# Editing a Nanobody Against a Bacterial Zinc-Dependent Peptidase

The target is a zinc-dependent peptidase from Bacteria.

Target sequence: MTSLATMIAGMALLATARKPAAVIAVAPVGEAPAAEVAALVPVLSESFGCEIVIAPAVPLPARAWNASRRQYLSTTLLDSLARAKRPEWERLLGVADVDLYVPNLNFVFGEGDSGRGVAVFSLARLRGALFRKRAATEAVHELGHTFGLAHCDDPHCVMWFSNNLAETDRKGTHFCPRHQKELARSRL

Starting nanobody, the first reference, numbered sequentially: QVQLQESGGGLVQPGGSLRLSCAASGSILSGYTVGWYRQAPGKQREPVAISLRRGGNAYAEPVKGRFTISRDNAQNKVYLQMNSLKPEDTAVYYCWLYDTVTLDESWGQGTQVTVSS

Predicted structure:
Amino acid sequence: MTSLATMIAGMALLATARKPAAVIAVAPVGEAPAAEVAALVPVLSESFGCEIVIAPAVPLPARAWNASRRQYLSTTLLDSLARAKRPEWERLLGVADVDLYVPNLNFVFGEGDSGRGVAVFSLARLRGALFRKRAATEAVHELGHTFGLAHCDDPHCVMWFSNNLAETDRKGTHFCPRHQKELARSRL
Amino acid sequence: QVQLQESGGGLVQPGGSLRLSCAASGSILSGYTVGWYRQAPGKQREPVAISLRRGGNAYAEPVKGRFTISRDNAQNKVYLQMNSLKPEDTAVYYCWLYDTVTLDESWGQGTQVTVSS
């Protein structure tokens, strides 16, 4: 029979050893600029409080192309990301630089799949003076959805829904206190 | 105004090592994310290594296992140790400072690294 001290140490070691390391990966999809992917790392690290790794580029799947729309189906990009996701990554965020759609919408900025732990967003419609802020906001927002966070009524929370870039520019990259607590709970 | 000055570049044979240094003035590095980018002729500037203000590092795939970023907050410096250098590492290397609150960045003037037999 192990001593009390051995059992306490053994149980603590087993608990910490079985807890998955919190790692989020970010990857370019296709020809997305490496500089813009890398600029997300510090923001994502602070927003999610975990290690962020830069993953190898994921090829832009030719089957996602819709010639009549001149756009890529974001759901097919999520399939490619799900296949590229490694078990040690809690989530994988793809960063594209092509125009995205889903059926019945003219375009989307991004899409998330909480079941498979992947999200994608595109830089293609974000260019302008606030490009870096917009990219950071979309990255945090889409990853937030993969952790089960819903839209927020606070227009200064990154989970606030926005209909246009002006509203995106207003909300910023920070979670409100409620969503910060929800994020912490979902990750434990 | 943050000013960043790189040093330690030079000519080295394949398989060799170099250590780049970046000194900062006008701001305290411990409040910022800092890192290194590089630009080869005819290519876009690309990330190399990032040291996060709250701890931890990130590396681009081509340099993982060969390059190590570190900081000395007391000396207000950041370093890049480059081992097992290859001809494709030839580039101008830039020190980079990033404010995650304002999303502003600053750049050094660059230091040339040339890996050639």
């Amino acid at each position: 029979m192990t001593s009390l001290a051995t059992m306490i140490a053994g149980m603590a070691l087993l608990a910490t050893a079985r807890k998955p390391a919190a790692v989020i990966a970010v990857a370019p999809v296709g020809e997305a600029p490496a500089a813009e992917v890398a600029a997300l790392v510090p923001v994502l690290s602070e927003s999610f409080g975990c290690e962020i790794v830069i993953a190898p580029a994921v090829p832009l799947p030719a089957r996602a192309w819709n010639a009549s729309r001149r756009q890529y189906l974001s759901t097919t990009l999520l399939d490619s990301l799900a296949r590229a996701k490694r078990p040690e990554w809690e989530r994988l965020l793809g960063v594209a630089d092509v125009d995205l759609y889903v059926p019945n919408l003219n375009f989307v900025f991004g899409e998330g799949d909480s079941g498979r732990g992947v999200a994608v967003f595109s830089l293609a419609r974000l260019r302008g003076a606030l490009f870096r802020k917009r990219a950071a906001t979309e990255a945090v927002h889409e990853l937030g959805h993969t952790f089960g966070l819903a839209h927020c009524d606070d227009p200064h929370c990154v989970m606030w829904f926005s209909n246009n870039l002006a509203e995106t520019d207003r909300k910023g990259t920070h979670f409100c206190p409620r969503h910060q607590k929800e994020l912490a709970r979902s990750r434990l | 105004q943050v000013q960043l000055q790189e040093s330690g570049g030079g000519l080295v044979q394949p398989g060799g090592s170099l250590r780049l240094s970046c000194a900062a003035s006008g701001s305290i590095l411990s409040g910022y994310t800092v890192g290194w980018y590089r630009q080869a002729p005819g290519k876009q500037r690309e990330p190399v290594a990032i040291s996060l203000r709250r701890g931890g590092n990130a590396y681009a795939e081509p340099v993982k296992g060969r390059f190590t970023i570190s900081r000395d907050n007391a000396q207000n410096k950041v370093y890049l140790q480059m081992n097992s250098l290859k001809p494709e590492d030839t580039a101008v290397y830039y020190c980079w400072l990033y404010d995650t609150v304002t999303l502003d960045e600053s750049w050094g003037q660059g230091t040339q690294v040339t890996v050639s037999s």

Every structure and every outcome here is computed, not measured: each effect comes from comparing how a structure prediction model scores the interfaces.

## 1. Thr33Val

What happens when Thr33, in the binder's CDR1, becomes valine, which is close in size but has no hydroxyl?

The Thr33Val mutant is predicted to bind much more weakly than the reference, which stays unchanged. In the reference, Thr33 rests against the target's Pro42. With valine, the model no longer settles on a dependable placement of the binder, so no new contact can be read. Valine should suit a proline surface about as well as threonine does, so the known contact doesn't explain so large a drop.

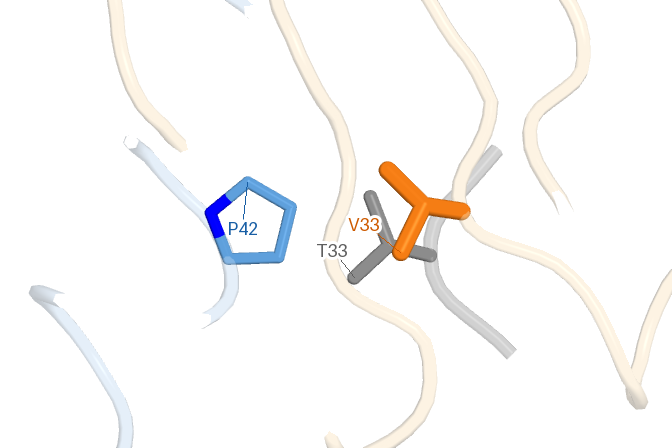
Thr33Val beside the target's Pro42, with the old side chain in gray, the new one in orange and the target in blue. Each close-up shows one of several predicted models, with close polar atoms joined by dashes; a bond that most other predictions lack is treated as absent in the text.

## 2. Ala58Val and Trp96Leu

What if two hydrophobic residues change together: Ala58 in CDR2 to the bulkier valine, and Trp96 in CDR3 to the smaller, non-aromatic leucine?

Predicted affinity is much lower for this double mutant, and neither edit is kept. In the reference, Ala58 lightly touches the target's Val41 and Ile52, while Trp96 grazes Pro42. Neither new side chain has a contact that can be trusted, because the predicted pose is uncertain. The extra bulk at 58 or the lost aromatic surface at 96 may be to blame, but the pair was tried only together.

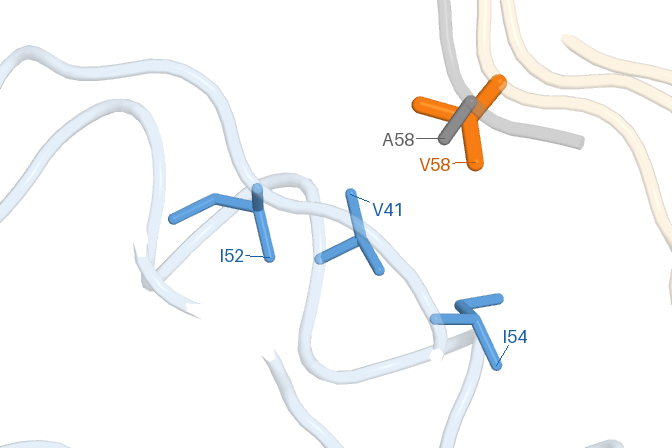
Ala58Val with the target's Val41, Ile52 and Ile54.

## 3. Thr33Phe and Arg54Gly

How does the binder respond when Thr33 in CDR1 becomes a large aromatic phenylalanine and Arg54 in CDR2 loses its whole side chain to glycine?

The mutant is expected to bind far more weakly, so the reference holds. Before the edits, Thr33 sits on the target's Pro42 and Arg54 comes only loosely near Glu46. Afterwards the model offers no reliable position for either residue. Phenylalanine may be too large for the space threonine fills, and glycine removes a positive charge near an acidic residue. The two effects can't be separated here.

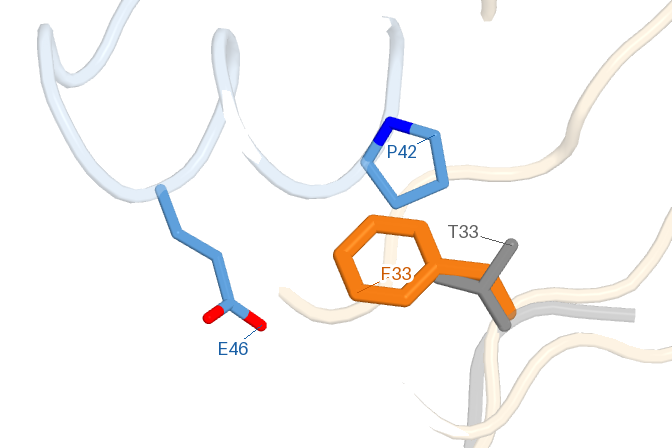
Thr33Phe with the target's Pro42 and Glu46.

## 4. Glu105Tyr

Can Glu105, an acidic residue in CDR3, be replaced by tyrosine, which is aromatic and neutral?

The predicted answer is a large loss of affinity, and Glu105 stays in the reference. There it forms a salt bridge with the target's Arg132. Tyrosine carries no negative charge to pair with that arginine, which probably contributes to the drop. The mutant's own contacts remain unknown, since its modelled pose is not trustworthy.

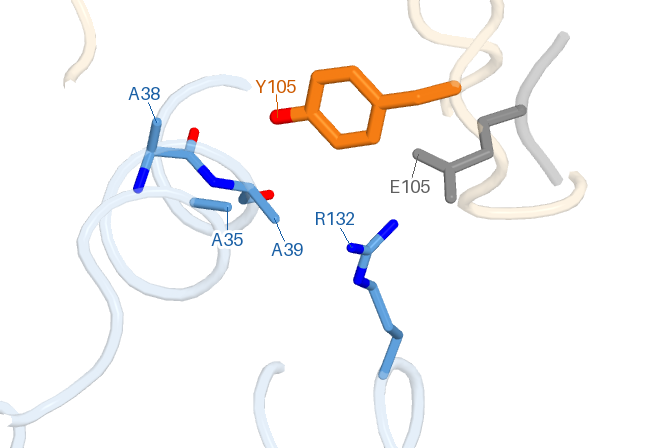
Glu105Tyr with the target's Ala35, Ala38, Ala39 and Arg132.

## 5. Thr33Arg and Tyr98Phe

What do these two edits do together: a long, positively charged arginine at position 33 in CDR1, and a phenylalanine at position 98 in CDR3 that keeps tyrosine's ring but drops its hydroxyl?

This mutant is predicted to bind much more weakly than the reference, and both edits are dropped. The original Thr33 packs against the target's Pro42, and Tyr98 lies against Pro42 and Val43. The contacts of the replacements can't be read with confidence. A charged arginine is a poor match for proline, which may matter more than the missing hydroxyl, but no mutant here tests either edit alone.

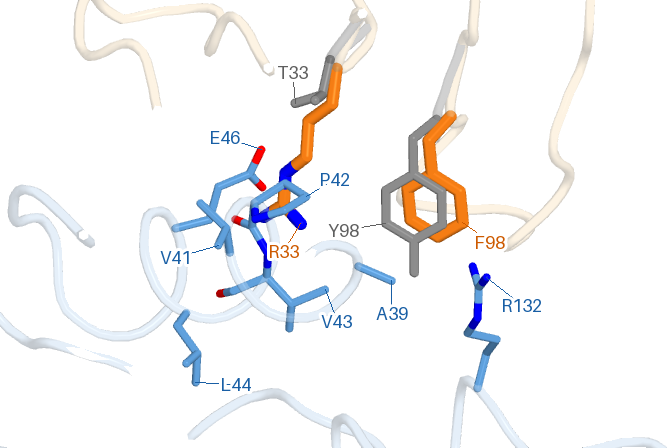
Thr33Arg and Tyr98Phe, laid onto the earlier design's pose, with the target's Ala39, Val41, Pro42, Val43, Leu44, Glu46 and Arg132.

## 6. Arg54Pro and Tyr98Val

Suppose Arg54 in CDR2 becomes a rigid, uncharged proline while Tyr98 in CDR3 becomes a small aliphatic valine. Does the interface tolerate both?

Not according to the model: predicted affinity falls steeply, and the reference carries on as it was. In it, Arg54 makes slight contact with the target's Glu46, and Tyr98 covers Pro42 and Val43. The mutant's placement is too uncertain to show what replaces them. Valine offers much less surface than tyrosine, a likely part of the loss, though the proline edit may share in it.

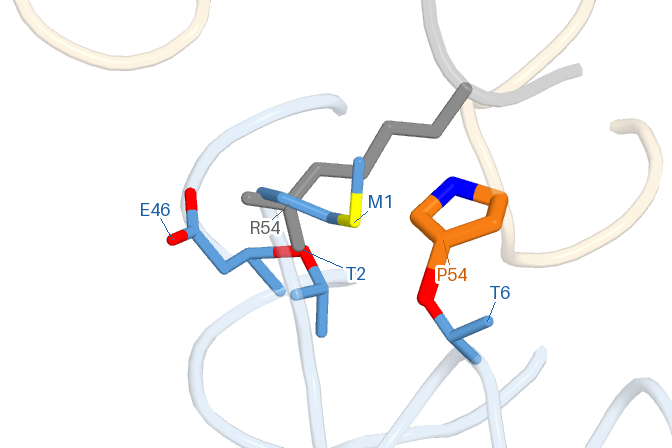
Arg54Pro with the target's Met1, Thr2, Thr6 and Glu46.

## 7. Arg53Lys and Tyr98Glu

What if Arg53 in CDR2 becomes lysine, keeping its positive charge, while Tyr98 in CDR3 becomes a negatively charged glutamate?

The outcome is again a much weaker predicted interaction, and neither edit is carried forward. Arg53 starts out in a salt bridge with the target's Glu46, and Tyr98 lies on Pro42 and Val43. No dependable contacts can be assigned to the new pair. Glutamate puts a charge where an aromatic ring met hydrophobic residues, so it is the more suspect edit, but the mutant doesn't prove it.

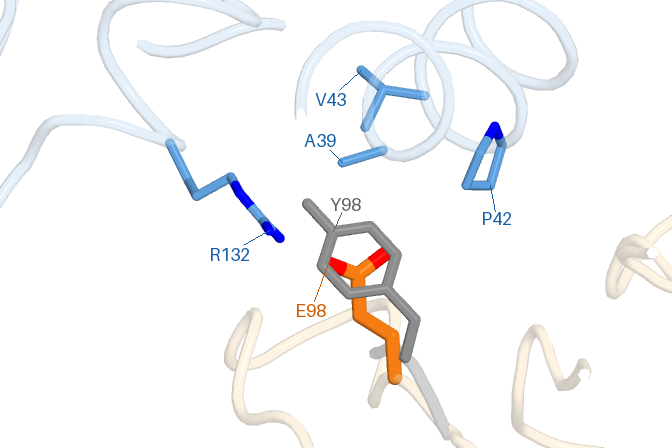
Tyr98Glu, laid onto the earlier design's pose, with the target's Ala39, Pro42, Val43 and Arg132.

## 8. Val101Thr

What changes when Val101, in CDR3, becomes threonine, which is similar in size but more polar?

The Val101Thr mutant is predicted to bind more tightly, and it becomes the new reference. Position 101 has no lasting contact with the target before or after the edit. The one recorded gain is elsewhere: the binder's Ile50, in CDR2, now packs against the target's Val41. That fits a modest rearrangement of the interface, but the contacts don't show how position 101 would cause it.

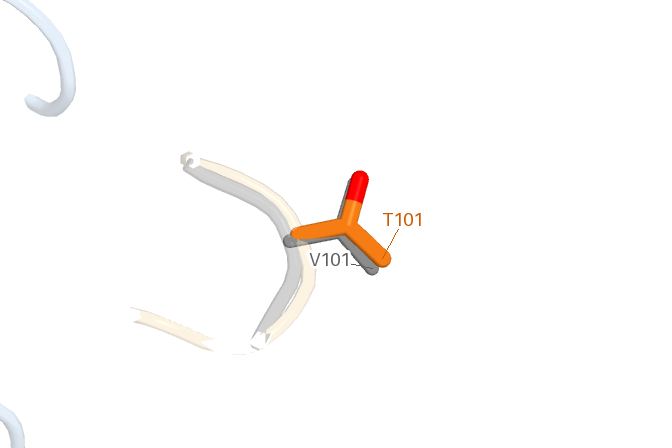
Val101Thr, with no target residue close enough to be drawn.

## 9. Thr100His

With Thr101 now in the reference, what does a larger, aromatic histidine do in place of its neighbor, Thr100?

Predicted binding becomes much weaker, so Thr100 remains. In the reference this CDR3 residue packs against the target's Pro42 and Glu46 and hydrogen-bonds to Glu46. The histidine mutant has no pose firm enough to show whether any of that survives. Histidine is considerably bulkier than threonine, and a crowded site is one plausible reason for the loss.

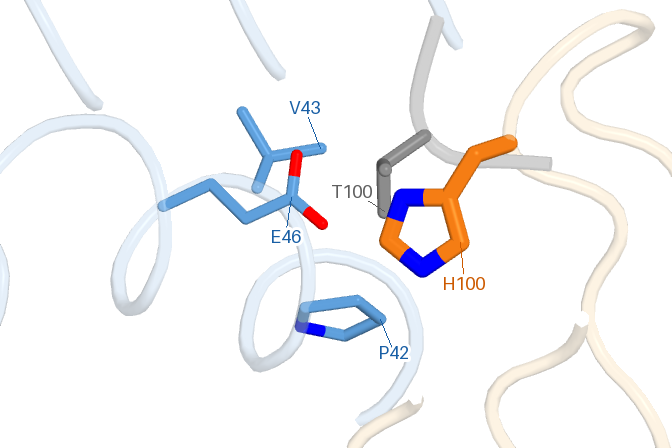
Thr100His with the target's Pro42, Val43 and Glu46.

## 10. Glu105Trp

Does position 105 in CDR3 accept tryptophan, the largest aromatic side chain, in place of glutamate?

The mutant's predicted affinity is far lower, and the reference keeps Glu105. That residue holds a salt bridge with the target's Arg132, and tryptophan, being neutral, can't replace it. As with tyrosine here, losing the negative charge is a reasonable explanation, although the modelled pose is too unsure to show where the new ring goes.

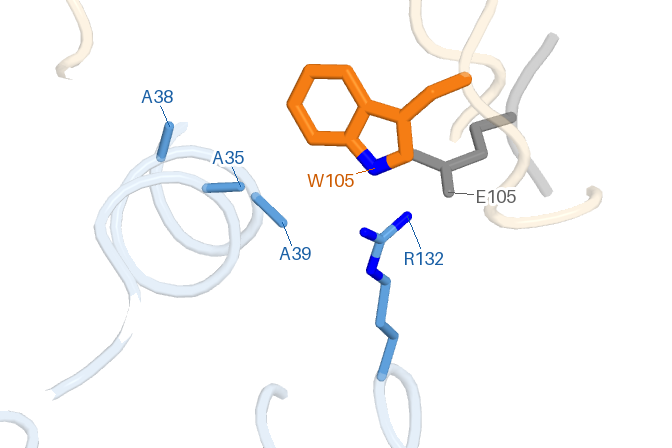
Glu105Trp with the target's Ala35, Ala38, Ala39 and Arg132.

## 11. Tyr59Phe and Trp96Leu

What is the combined effect of removing the hydroxyl from Tyr59 in CDR2, giving phenylalanine, and replacing Trp96 in CDR3 with leucine?

Together the edits are predicted to weaken binding greatly, and both are left behind. Tyr59 only brushes the target's Ile54 in the reference, and Trp96 only brushes Pro42. Such slight contacts don't explain so large a drop, and the uncertain pose of the mutant adds no detail. Trp96Leu has now appeared in two losing pairs, but never alone.

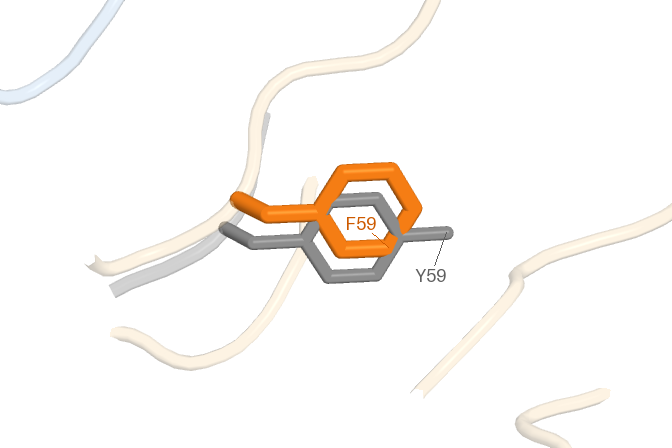
Tyr59Phe, with no target residue close enough to be drawn.

## 12. Tyr59Gln

What if Tyr59 becomes glutamine instead, polar and without a ring, with nothing else altered?

This single mutant is also predicted to bind much more weakly, so Tyr59 stays. Its light touch on the target's Ile54 disappears, and Gln59 makes no steady contact of its own. The binder's Lys64, in the framework, also loses its side-chain hydrogen bond to the backbone of Ile54. Glutamine can't supply tyrosine's aromatic surface, which may leave this edge of the interface less well held.

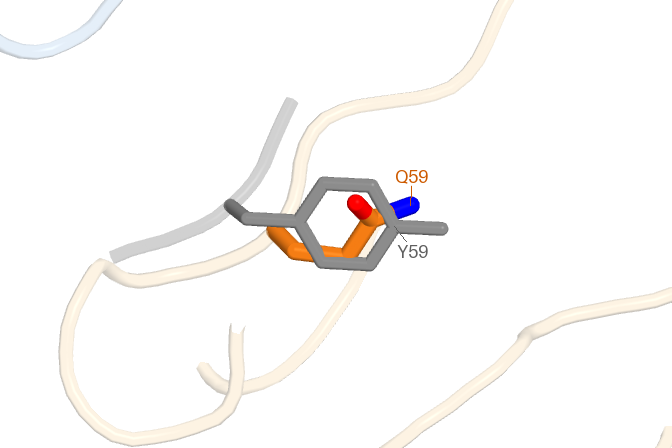
Tyr59Gln, with no target residue close enough to be drawn.

## 13. Leu52Arg and Arg53Lys

How do two neighboring CDR2 edits fare together, with hydrophobic Leu52 becoming charged arginine and Arg53 becoming lysine?

Much worse than the reference, in the model's estimate, and neither is adopted. Leu52 packs on the target's Val41, Pro42 and Ser45, while Arg53 makes a salt bridge with Glu46. The double mutant yields no trustworthy contacts. Placing a charge against a largely hydrophobic patch is a likely cost, though the change at 53 could contribute.

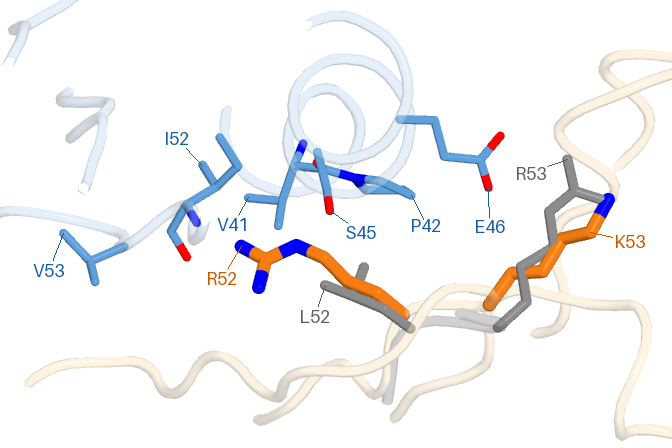
Leu52Arg and Arg53Lys, laid onto the earlier design's pose, with the target's Val41, Pro42, Ser45, Glu46, Ile52 and Val53.

## 14. Leu52Lys and Arg53Ala

Does the same stretch of CDR2 do any better with lysine at 52 and a small, neutral alanine at 53?

It does not: predicted affinity is again much lower, and the reference stands. The contacts at stake are the same, Leu52 on the target's Val41, Pro42 and Ser45, and Arg53 paired with Glu46. Lysine again brings charge to the hydrophobic patch, and alanine can't form a salt bridge. Either could hurt, and the unsettled pose doesn't say which matters more.

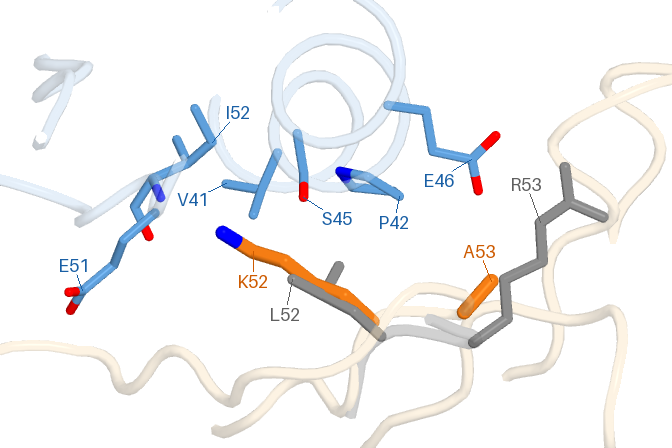
Leu52Lys and Arg53Ala, laid onto the earlier design's pose, with the target's Val41, Pro42, Ser45, Glu46, Glu51 and Ile52.

## 15. Arg54Asp and Glu105Asp

What follows when Arg54 in CDR2 switches from positive to negative as aspartate, and Glu105 in CDR3 is shortened to aspartate with its charge kept?

The double mutant is predicted to bind more tightly, and both edits enter the new reference. Asp105 keeps the salt bridge with the target's Arg132. Arg54 gives up its packing on Glu46, and Asp54 just reaches Ser45. Elsewhere, Arg53 loses its salt bridge with Glu46, Leu52 its packing on Ser45, and Lys64 its hydrogen bond to Ile54's backbone. In return, the binder's Pro47 packs on Ile54, Ala58 packs on Ile52, and Tyr59 forms a backbone-to-backbone hydrogen bond with Ile54. These gains may outweigh the losses, but the two edits can't be credited separately.

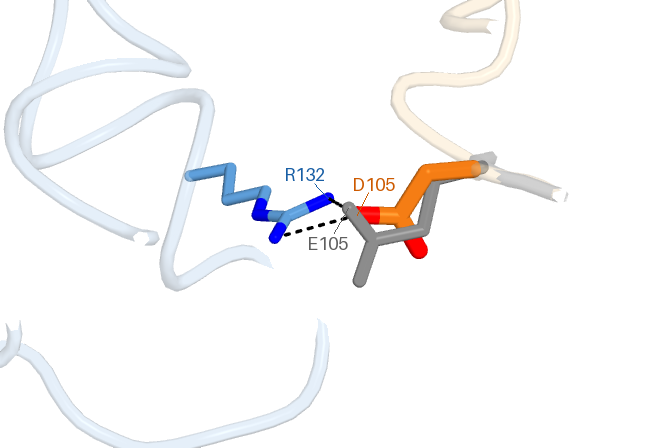
Glu105Asp with the target's Arg132, the earlier binder laid onto the new pose.

## 16. Gly31Leu and Gly56Lys

What if two glycines gain side chains, Gly31 in CDR1 becoming hydrophobic leucine and Gly56 in CDR2 becoming positively charged lysine?

Predicted affinity is higher than the reference's, and both edits are kept. Leu31, like the glycine before it, has no steady contact with the target. Lys56 comes lightly near Ser45 and Gly49, where glycine reached nothing. The binder's Glu61, in the framework, stops packing on Pro56. These small changes don't account for the improvement, and the edits weren't tried apart.

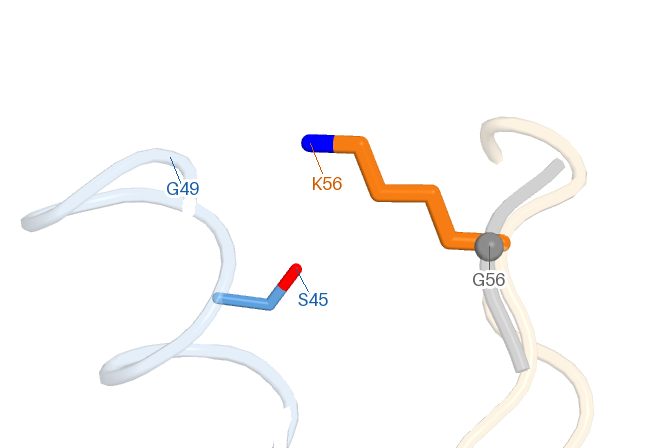
Gly56Lys with the target's Ser45 and Gly49.

This last mutant is the overall best, and its predicted affinity is much higher than the starting design's. It carries Gly31Leu, Arg54Asp, Gly56Lys, Val101Thr and Glu105Asp.

Final nanobody: QVQLQESGGGLVQPGGSLRLSCAASGSILSLYTVGWYRQAPGKQREPVAISLRDGKNAYAEPVKGRFTISRDNAQNKVYLQMNSLKPEDTAVYYCWLYDTTTLDDSWGQGTQVTVSS

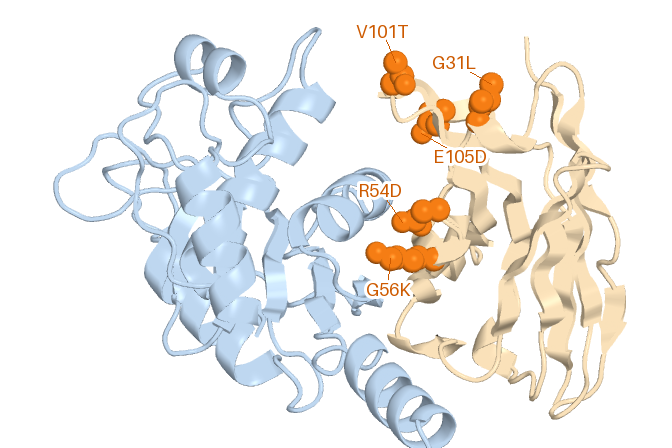
The whole final complex, with the target in pale blue, the binder in pale orange and the side chains that differ from the start as orange spheres.

## What this target wants from a binder

The predictions favor an acidic side chain at position 105, facing the target's Arg132. Glutamate and aspartate both form the salt bridge, while neutral tyrosine and tryptophan, each tested alone, lose heavily.

Around the target's Pro42, they favor keeping small Thr33 and Thr100, hydrophobic Leu52 and aromatic Tyr98. Valine at 33 and histidine at 100 fail as single edits. The case against charge at 52, and against phenylalanine, valine or glutamate at 98, is weaker, because those edits always came with others.

Along the target's strand from Glu51 to Ile54, the final model relies on Pro47, Ala58, Tyr59, Glu61 and Lys64. Here Pro47 and Ala58 offer hydrophobic packing, Tyr59 and Glu61 pair backbone to backbone with Ile54, and Lys64 forms a salt bridge with Glu51. Glu61 also pairs with Arg86, despite lying near the like-charged Glu88. Glutamine at 59 is best avoided.

Glu46 looks less essential. The best design has no salt bridge to it, and aspartate at 54 is accepted alongside Glu105Asp, although glycine and proline there appeared in losing pairs.

Finally, edits with little or no direct contact, at 31, 56 and 101, accompany predicted gains. Such positions are worth exploring, while the residues that meet Pro42 and Arg132 are better changed cautiously, one at a time.